# A helical minibinder on a limonene-epoxide hydrolase domain

## The target and its site

The target was a limonene-1,2-epoxide hydrolase domain-containing protein from Nocardioides, possibly one domain of a longer chain. Enzymes of this family use water to open an epoxide ring.

Target sequence: MTNVEVVEDFFAALAIADVPTGSALLAPEIEWLNTGLPTVRGRRVFGILKALPKLAFDFDFVMHEIDEDGETVRTQRTDVLRWGPLSSSFHVAGDFVVRDGKIHRWDDRYKMGEVISGFFKRVDGS

The binder was a 64-residue helical minibinder.

Starting binder sequence: RRYDPLVYRRFIRYLRRYRGSDSFEEAVRAFVRENPGLSDAEVEFFARYARRLGRRQRAARRAA

A model of the two together, with the target as the first chain:
């Protein structure tokens, strides 16, 4: 089981709304970094992930690049965050520290302006 | 990279249709059927991925 596979499975679990499966891939001492926001650690990370489906948030992604360098997995993604009928697509450069099959650090870098402006685009319909 | 990112995203959408199932075998069969241009290597990659995710899903349910 490679570190790339751990990160891939984590995103797949979130994208199919399988929070227990995604949460099982995080170390108890997980650090979740989002550019410009305070670091979220440990139990609060698990609490946020558990709450998202209940608040009608939904997640999807396109994995453009994913590479492993030792314990670090580096990703380039387009994430899609949906909230009810609204959605936003934005680019994320995310780095992960993976040890013993668990994610210890989840560092997503993106522009909050892109996330916000994405919601003012046409509603993602079919 | 062994797959097109858009094909990968499409594959995840197929898995999503079967969330809550004990396995993703039907999702993989549907995906392969509806995407006949996949190479043998791509099919094997996505099949392994689905089996791995299914095992993780079952393990997480037992631990919860």
């Amino acid at each position: 089981m490679t570190n790339v596979e751990v990160v891939e499975d984590f995103f797949a679990a979130l994208a199919i709304a399988d929070v227990p499966t995604g949460s099982a891939l995080l170390a108890p001492e997980i650090e979740w970094l989002n550019t410009g926001l305070p670091t979220v650690r440990g139990r609060r990370v698990f609490g946020i992930l558990k709450a998202l489906p209940k608040l009608a948030f939904d997640f999807d992604f396109v994995m453009h690049e994913i590479d492993e360098d030792g314990e670090t997995v580096r990703t380039q993604r387009t994430d899609v965050l949906r909230w009810g009928p609204l959605s936003s697509s934005f680019h994320v450069a995310g780095d992960f520290v993976v040890r013993d099959g668990k994610i210890h650090r989840w560092d997503d870098r993106y522009k909050m302006g892109e996330v916000i402006s994405g919601f003012f685009k046409r509603v993602d319909g079919s | 990279r062994r797959y097109d990112p858009l094909v990968y995203r499409r594959f995840i959408r197929y898995l999503r249709r079967y969330r809550g199932s004990d396995s993703f075998e039907e999702a993989v069969r549907a995906f392969v059927r509806e995407n006949p241009g996949l190479s043998d290597a791509e099919v094997e990659f996505f099949a392994r991925y689905a089996r791995r995710l299914g095992r993780r899903q079952r393990a997480a349910r037992r631990a919860a």

None of what follows has been tested in the laboratory: the structures and the outcomes alike are computed predictions.

The site had two characters. One was acidic: target Glu5, Glu8 and Asp9 on a helix, Asp18 in a loop, and Asp58 and Asp60 on a strand, with a lone basic neighbor, Arg82. The other was greasy: target Ala12, Ala15, Ile16, Phe61 and Val62. In the starting model, the binder's helix 1 faced the strands and helix 3 faced the acidic helix. Each variant below changed two residues of the parent, meaning the best design so far.

## The end of helix 1 and the far side of helix 3

The first variant put glycine in place of Arg16, late in helix 1, and lysine in place of Arg19, in the loop after it. As a variant of the parent, it was predicted to be a far weaker binder of the target, so the parent stayed. Arg16 had packed on target Ile16 and formed a salt bridge with Asp58, while Arg19 had rested on target Ala17. The model gave no reliable pose for the variant, so its new contacts can't be read. Glycine has no side chain to replace what Arg16 did, which may be part of the answer.

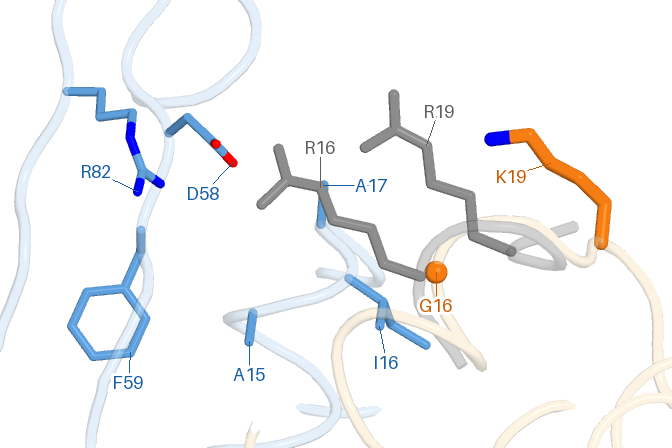
Glycine in place of Arg16 and lysine in place of Arg19, with old side chains in gray, new ones in orange and target residues, including Ile16, Ala17 and Asp58, in blue. The close-ups each come from a single predicted structure, whose polar contacts are dashed; some don't hold up in repeat predictions, and the text doesn't count them.

Next came tyrosine in place of Ile12, in the middle of helix 1, and tryptophan in place of Arg56, on helix 3. Once both edits were in the sequence, predicted affinity was much lower, and neither was kept. Ile12 had packed on target Ala15; Arg56 had packed on target Asp9 and Leu25 and paired its charge with Asp9. The variant's pose was too uncertain to interpret. Tryptophan is large but uncharged, so it probably could not replace that salt bridge.

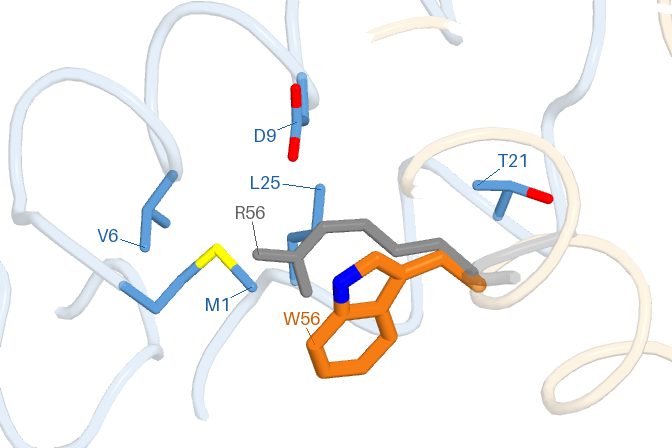
Tryptophan in place of Arg56, laid onto the earlier design's pose, near target Asp9, Thr21 and Leu25.

The following variant carried tyrosine in place of Phe45 and valine in place of Ala60, both on helix 3. Applied to this binder, the pair was predicted to yield a tighter binder of the target, and both edits were carried forward. Phe45 had made no steady contact, whereas Tyr45 hydrogen-bonded to target Glu8. At position 60, alanine had packed on target Thr21, and valine packed on Pro20 instead. A polar group beside an acid and a larger greasy side chain beside proline both seem reasonable gains, though the two were never separated.

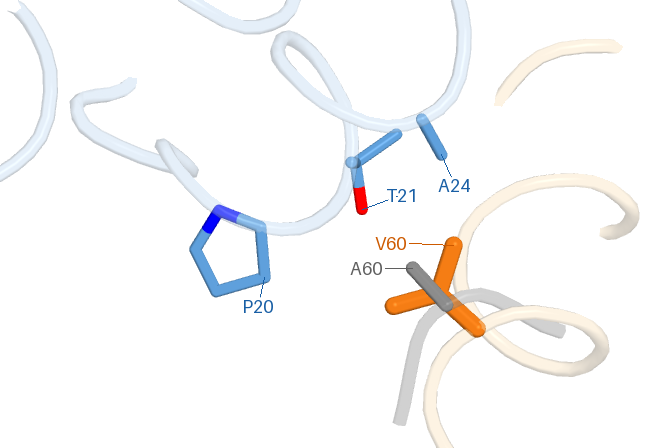
Valine in place of Ala60, with target Pro20, Thr21 and Ala24.

## The aromatic patch and the helix beside it

Proline then took the place of Tyr8, on helix 1, and phenylalanine the place of Tyr49, on helix 3. As a variant of the parent, this was predicted to be a weaker binder, and the parent was kept. Tyr8 had packed on target Phe61 and Met63; Pro8 held no steady contact. Phe49 still packed on target Glu8 and Ala12 but lost tyrosine's hydrogen bond to the backbone of Glu8. Tyr3 picked up packing on target Glu8 and Ile66, apparently not enough to make up for the lost contacts.

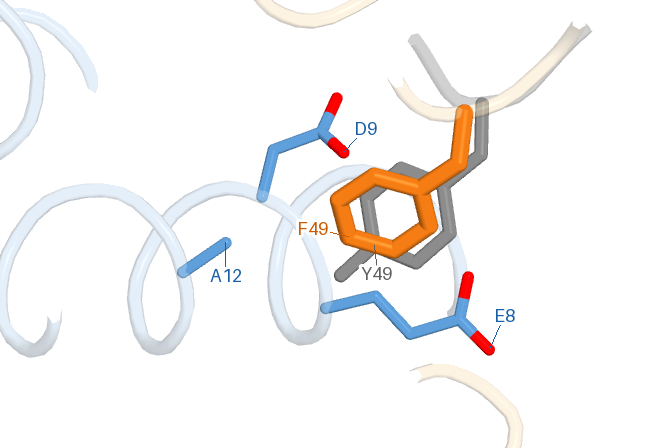
Phenylalanine in place of Tyr49, with target Glu8, Asp9 and Ala12.

The next edits were alanine in place of Tyr3, in the loop before helix 1, and methionine in place of Arg56. With both in the sequence, predicted affinity was much lower, and the parent stood. Tyr3 had only grazed target Glu8, Met63 and Ile66, and Ala3 touched nothing steadily. Met56 still packed on target Asp9 and Leu25, and on Thr21 as well, but the salt bridge with Asp9 was gone. As with tryptophan, the missing positive charge is a likely contributor.

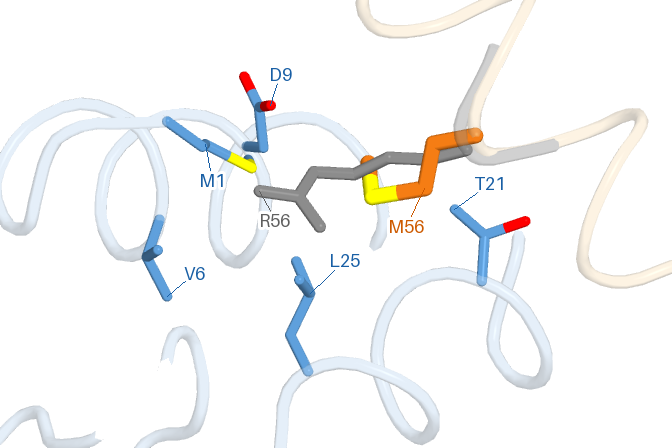
Methionine in place of Arg56, with target Met1, Asp9, Thr21 and Leu25.

Valine in place of Ile12 was then paired with methionine in place of Arg19. Applied to this binder, the edits were predicted to yield a far looser binder, and they were dropped. In the parent, Ile12 now packed on target Ala12 and Phe61, and Arg19 on target Ile16. No trustworthy pose came out for the variant. Valine is smaller than isoleucine and may have filled the space less well, but the methionine could matter equally.

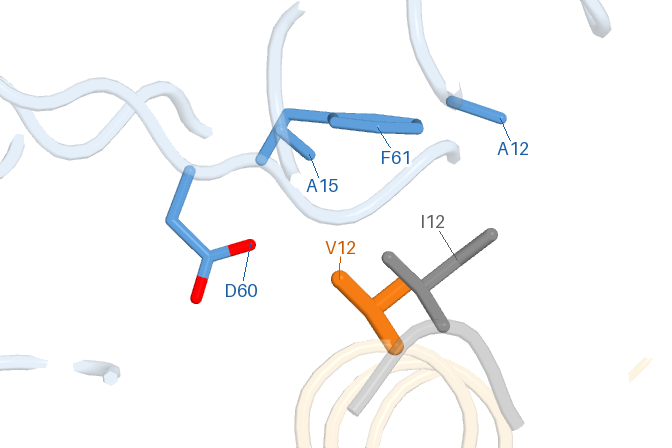
Valine in place of Ile12, with target Ala12, Ala15 and Phe61.

Another variant had phenylalanine in place of Tyr8 and glutamate in place of Leu53, on helix 3. As a variant of the parent, it was predicted to be a far weaker binder, leaving the parent unchanged. Tyr8 had packed on target Phe61 and Met63, and Leu53 had lightly touched Asp9, Ala12, Ile16 and Thr21. The new contacts could not be modelled with confidence. Phenylalanine keeps the aromatic ring, so the more suspect edit is the glutamate, which put a negative charge near target Asp9.

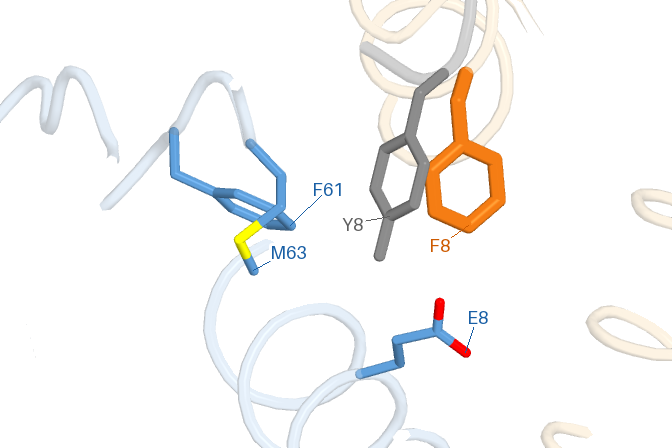
Phenylalanine in place of Tyr8, laid onto the earlier design's pose, near target Glu8, Phe61 and Met63.

## Around target Ile16 and Pro20

Here asparagine replaced Leu15, on helix 1, and histidine replaced Val60. Once these edits were in the sequence, affinity was predicted to be much lower, and the parent remained. Leu15 had made only marginal contact with target Ile16, while Val60 had packed on Pro20. The variant had no dependable pose. Both edits exchanged a greasy side chain for a more polar one, which may have suited these surroundings poorly.

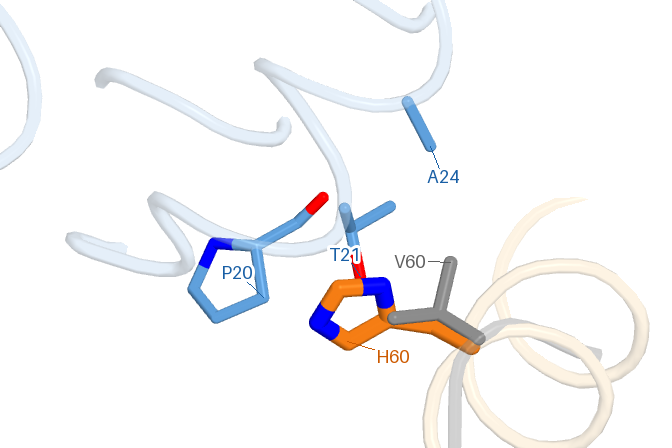
Histidine in place of Val60, laid onto the earlier design's pose, near target Pro20, Thr21 and Ala24.

Then came asparagine in place of Arg16 with arginine in place of Leu53. Applied to this binder, the pair was predicted to yield a much looser binder, and was not kept. Arg16 had been busy: it hydrogen-bonded to the backbone of target Ala15, packed on Ile16 and formed a salt bridge with Asp58, despite sitting near the like charge of Arg82. How the variant sat could not be determined. Asparagine is shorter and uncharged, so it probably could not do the same work.

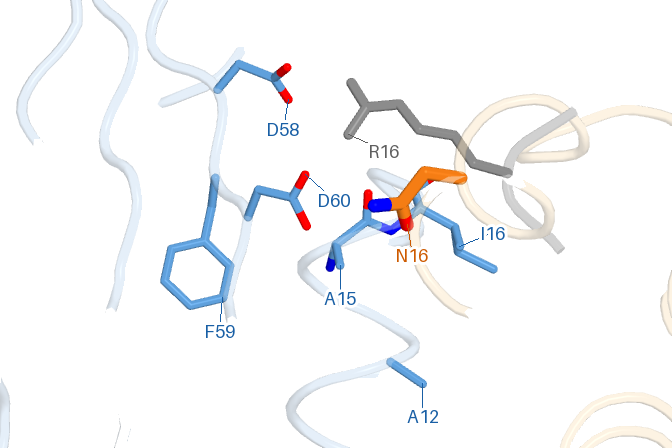
Asparagine in place of Arg16, laid onto the earlier design's pose, near target Ala15, Ile16 and Asp58.

## Target Asp60 and its neighbors

Histidine in place of Arg9 and isoleucine in place of Tyr14, both on helix 1, made up the next variant. As a variant of the parent, it was predicted to be a far stronger binder of the target, and both edits were carried forward. Arg9 had formed a salt bridge with target Asp60 and packed on Val62, close to Arg82. His9 hydrogen-bonded to Asp60 and packed on both Asp60 and Val62. Position 14 touched nothing steadily before or after, while Tyr8 gained a hydrogen bond to target Glu8. These contacts do not explain so large a gain.

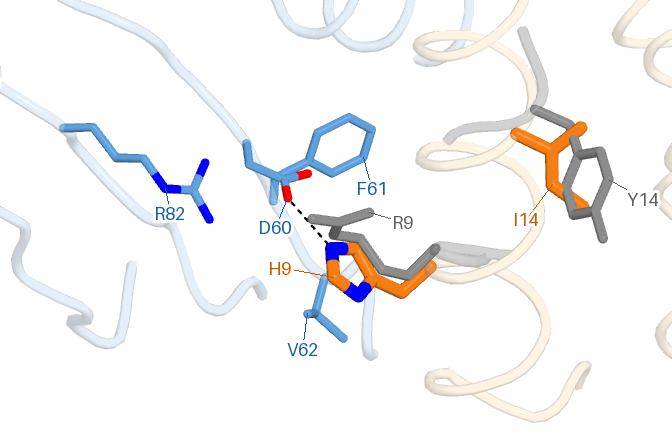
Histidine in place of Arg9 and isoleucine in place of Tyr14, with target Asp60, Val62 and Arg82.

Arginine was then restored in place of His9, alongside phenylalanine in place of Tyr49. With both edits in the sequence, predicted affinity was about the same, so the parent kept His9 and Tyr49. Arg9 packed on target Val62 but no longer engaged Asp60. Arg16 took up a salt bridge with Asp60 and gave up its packing on Ile16. Phe49 lost the hydrogen bond to the backbone of Glu8, and Tyr8 now packed on that residue. Gains and losses seem to have roughly canceled.

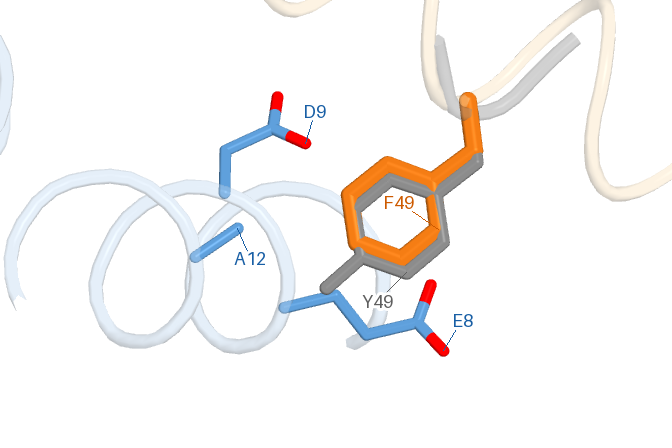
Phenylalanine in place of Tyr49, with target Glu8, Asp9 and Ala12.

Leucine in place of Arg16 was combined with asparagine in place of Arg52, on helix 3. Applied to this binder, the edits were predicted to yield a far looser binder, and the parent was retained. Arg16 had paired with target Asp58, and Arg52 had formed salt bridges with Glu5, Glu8 and Asp9. The variant's pose could not be trusted. Two positive charges facing acids were removed at once, a probable cost, though the share of each is unknown.

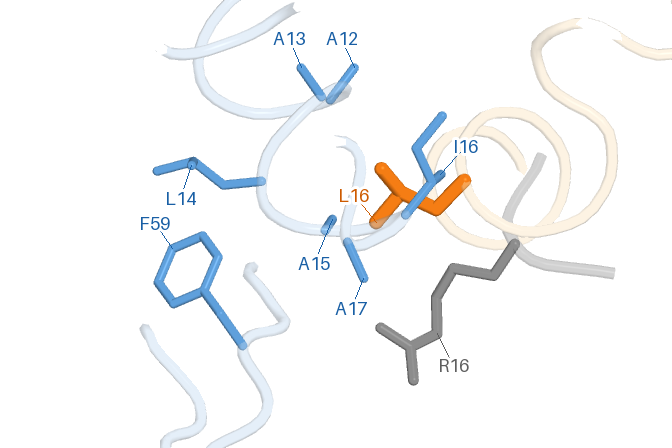
Leucine in place of Arg16, laid onto the earlier design's pose, near target Ala15, Ile16 and Phe59.

## The acidic helix and the loop after it

The next variant placed histidine in place of Tyr49 and arginine in place of Gln57, both on helix 3. As a variant of the parent, it was predicted to be a stronger binder, and both edits were carried forward. Tyr49 had hydrogen-bonded to the backbone of target Glu8; His49 hydrogen-bonded to Asp9 and packed on Glu8 and Asp9. Gln57 had hydrogen-bonded to target Asp18, and Arg57 formed a salt bridge with it. Gaining a positive charge beside an acid probably helped, but the edits were not tested apart.

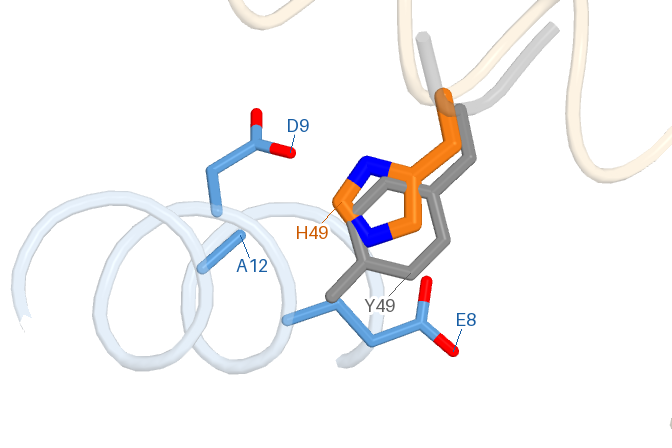
Histidine in place of Tyr49, with target Glu8, Asp9 and Ala12.

Methionine in place of Leu6, on helix 1, was tried with lysine in place of Arg52. Once they were in the sequence, affinity was predicted to be much lower, and neither was kept. Leu6 had only skimmed target Val62, whereas Arg52 had bridged Glu5, Glu8 and Asp9 and packed on Met1. No firm pose emerged. Lysine keeps the positive charge, so charge alone may not be enough here; arginine's broader charged group may be better at serving several acids.

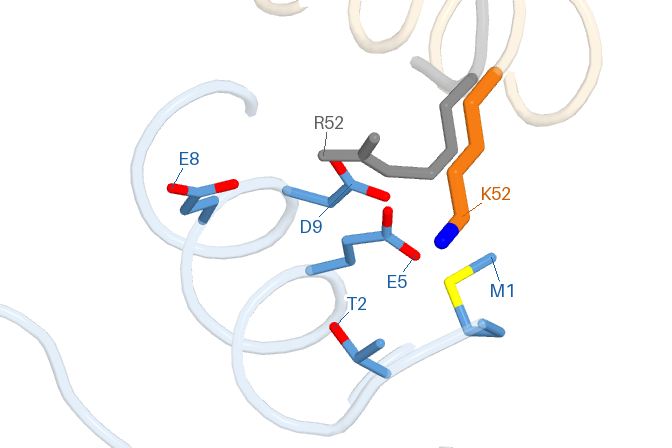
Lysine in place of Arg52, laid onto the earlier design's pose, near target Glu5, Glu8 and Asp9.

Tyrosine in place of His9 came together with valine in place of Ile12. Applied to this binder, they were predicted to yield a far looser binder, and the parent stayed. His9 had hydrogen-bonded to target Asp60 and packed on Val62; Ile12 had packed on Ala12 and Phe61. The variant's contacts remained unresolved. Valine's smaller size may again have weakened the packing, though tyrosine's part can't be ruled out.

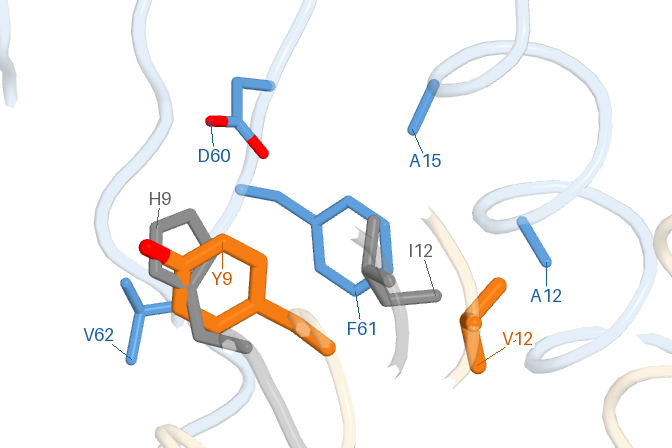
Tyrosine in place of His9 and valine in place of Ile12, laid onto the earlier design's pose, near target Ala12, Asp60, Phe61 and Val62.

Alanine then stood in place of Arg52, and arginine in place of Val60. As a variant of the parent, this was predicted to be a far weaker binder, and it was set aside. Ala52 made only faint contact with target Met1 and Asp9, and all three salt bridges vanished. Arg60 packed on Ala24 rather than Pro20, and Arg2 lost its hydrogen bond to the backbone of Ile66. The lost charge pairing at position 52 is the likeliest cause, although Arg60 may have contributed.

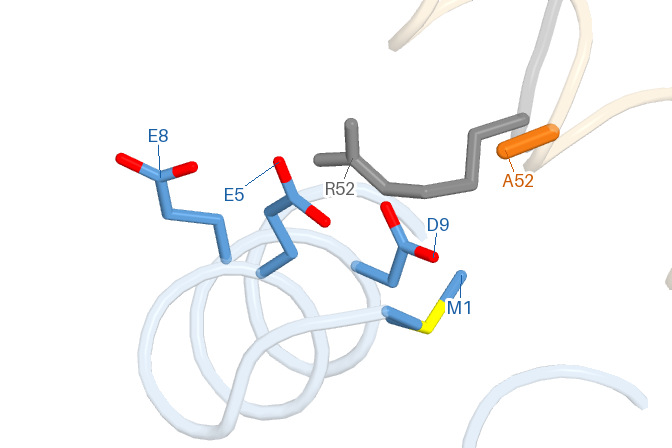
Alanine in place of Arg52, with target Met1, Glu5, Glu8 and Asp9.

Glycine in place of His9 was joined by tyrosine in place of Arg52. With these edits in the sequence, predicted affinity was much lower, and the parent held. His9's contacts with target Asp60 and Val62 were at stake, as were Arg52's salt bridges, and the model settled on no clear pose. Glycine offers no side chain and tyrosine no positive charge, so either edit could have been costly.

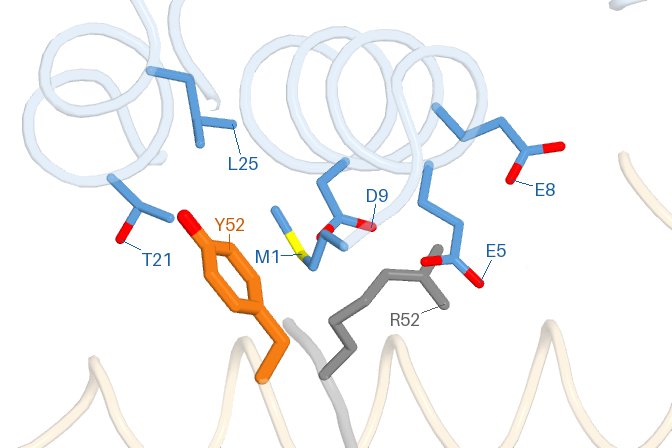
Tyrosine in place of Arg52, with target Glu5, Glu8, Asp9 and Leu25.

Glutamate in place of Arg16 was paired with phenylalanine in place of Leu53. Applied to this binder, the two were predicted to yield a far looser binder of the target, and the parent was unchanged. Arg16 had formed its salt bridge with target Asp58, and Leu53 had packed on Ala13. The variant's placement was unclear. Glutamate would bring a negative charge toward Asp58, where repulsion is likely, while phenylalanine is bulkier than the leucine it replaced.

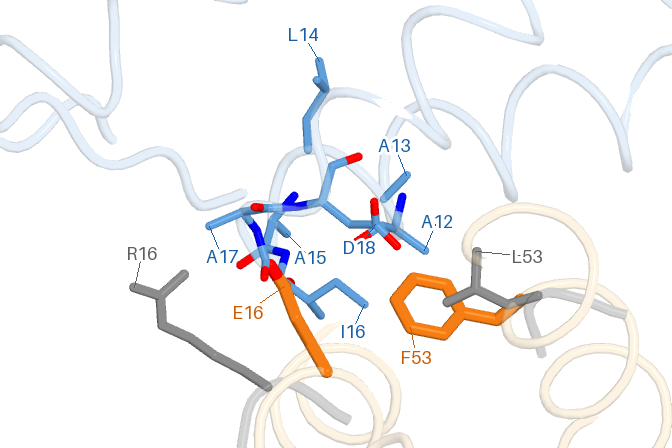
Glutamate in place of Arg16 and phenylalanine in place of Leu53, laid onto the earlier design's pose, near target Ala13, Ala15 and Ile16.

## What this target wants from a binder

The best design was therefore the parent left by histidine at 49 and arginine at 57, which also carried His9, Ile14, Tyr45 and Val60. It was predicted to bind far more strongly than the starting design.

Final binder sequence: RRYDPLVYHRFIRILRRYRGSDSFEEAVRAFVRENPGLSDAEVEYFARHARRLGRRRRAVRRAA

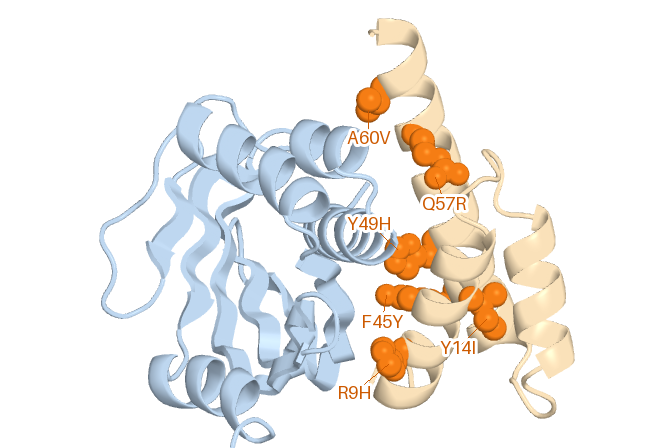
The whole final complex, with the target in pale blue, the binder in pale orange and the side chains that differ from the start as orange spheres.

The predictions favor positive charge set against the target's acids. Arg52 faced Glu5, Glu8 and Asp9, and asparagine, lysine, alanine and tyrosine there all came with large predicted losses. Arg16 faced Asp58, and glycine, asparagine, leucine and glutamate fared just as badly. Arg56 served Asp9, where tryptophan and methionine did poorly, and Arg57 reached Asp18. Every one of these edits had a partner, so the evidence is consistent rather than clean.

Between the charges, the predictions favor greasy side chains of the right size. Ile12 lay against target Ala12 and Phe61, and variants with valine or tyrosine there lost heavily. Leu53 was not improved by glutamate, arginine or phenylalanine. Val60 suited Pro20, while variants with histidine or arginine there fell far behind. Tyr8 covered Phe61 and Met63, and proline gave up that contact.

Some positions looked more forgiving. Position 9 accepted histidine or arginine near Asp60, but the variants with tyrosine or glycine did far worse. Position 49 tolerated phenylalanine in one pairing, and histidine arrived with a gain. Tyr45 added a hydrogen bond to Glu8.

What to avoid, on these predictions, is removing or reversing the arginines that face acids, assuming lysine can stand in for Arg52, or putting charge into the greasy contacts at 53 and 60.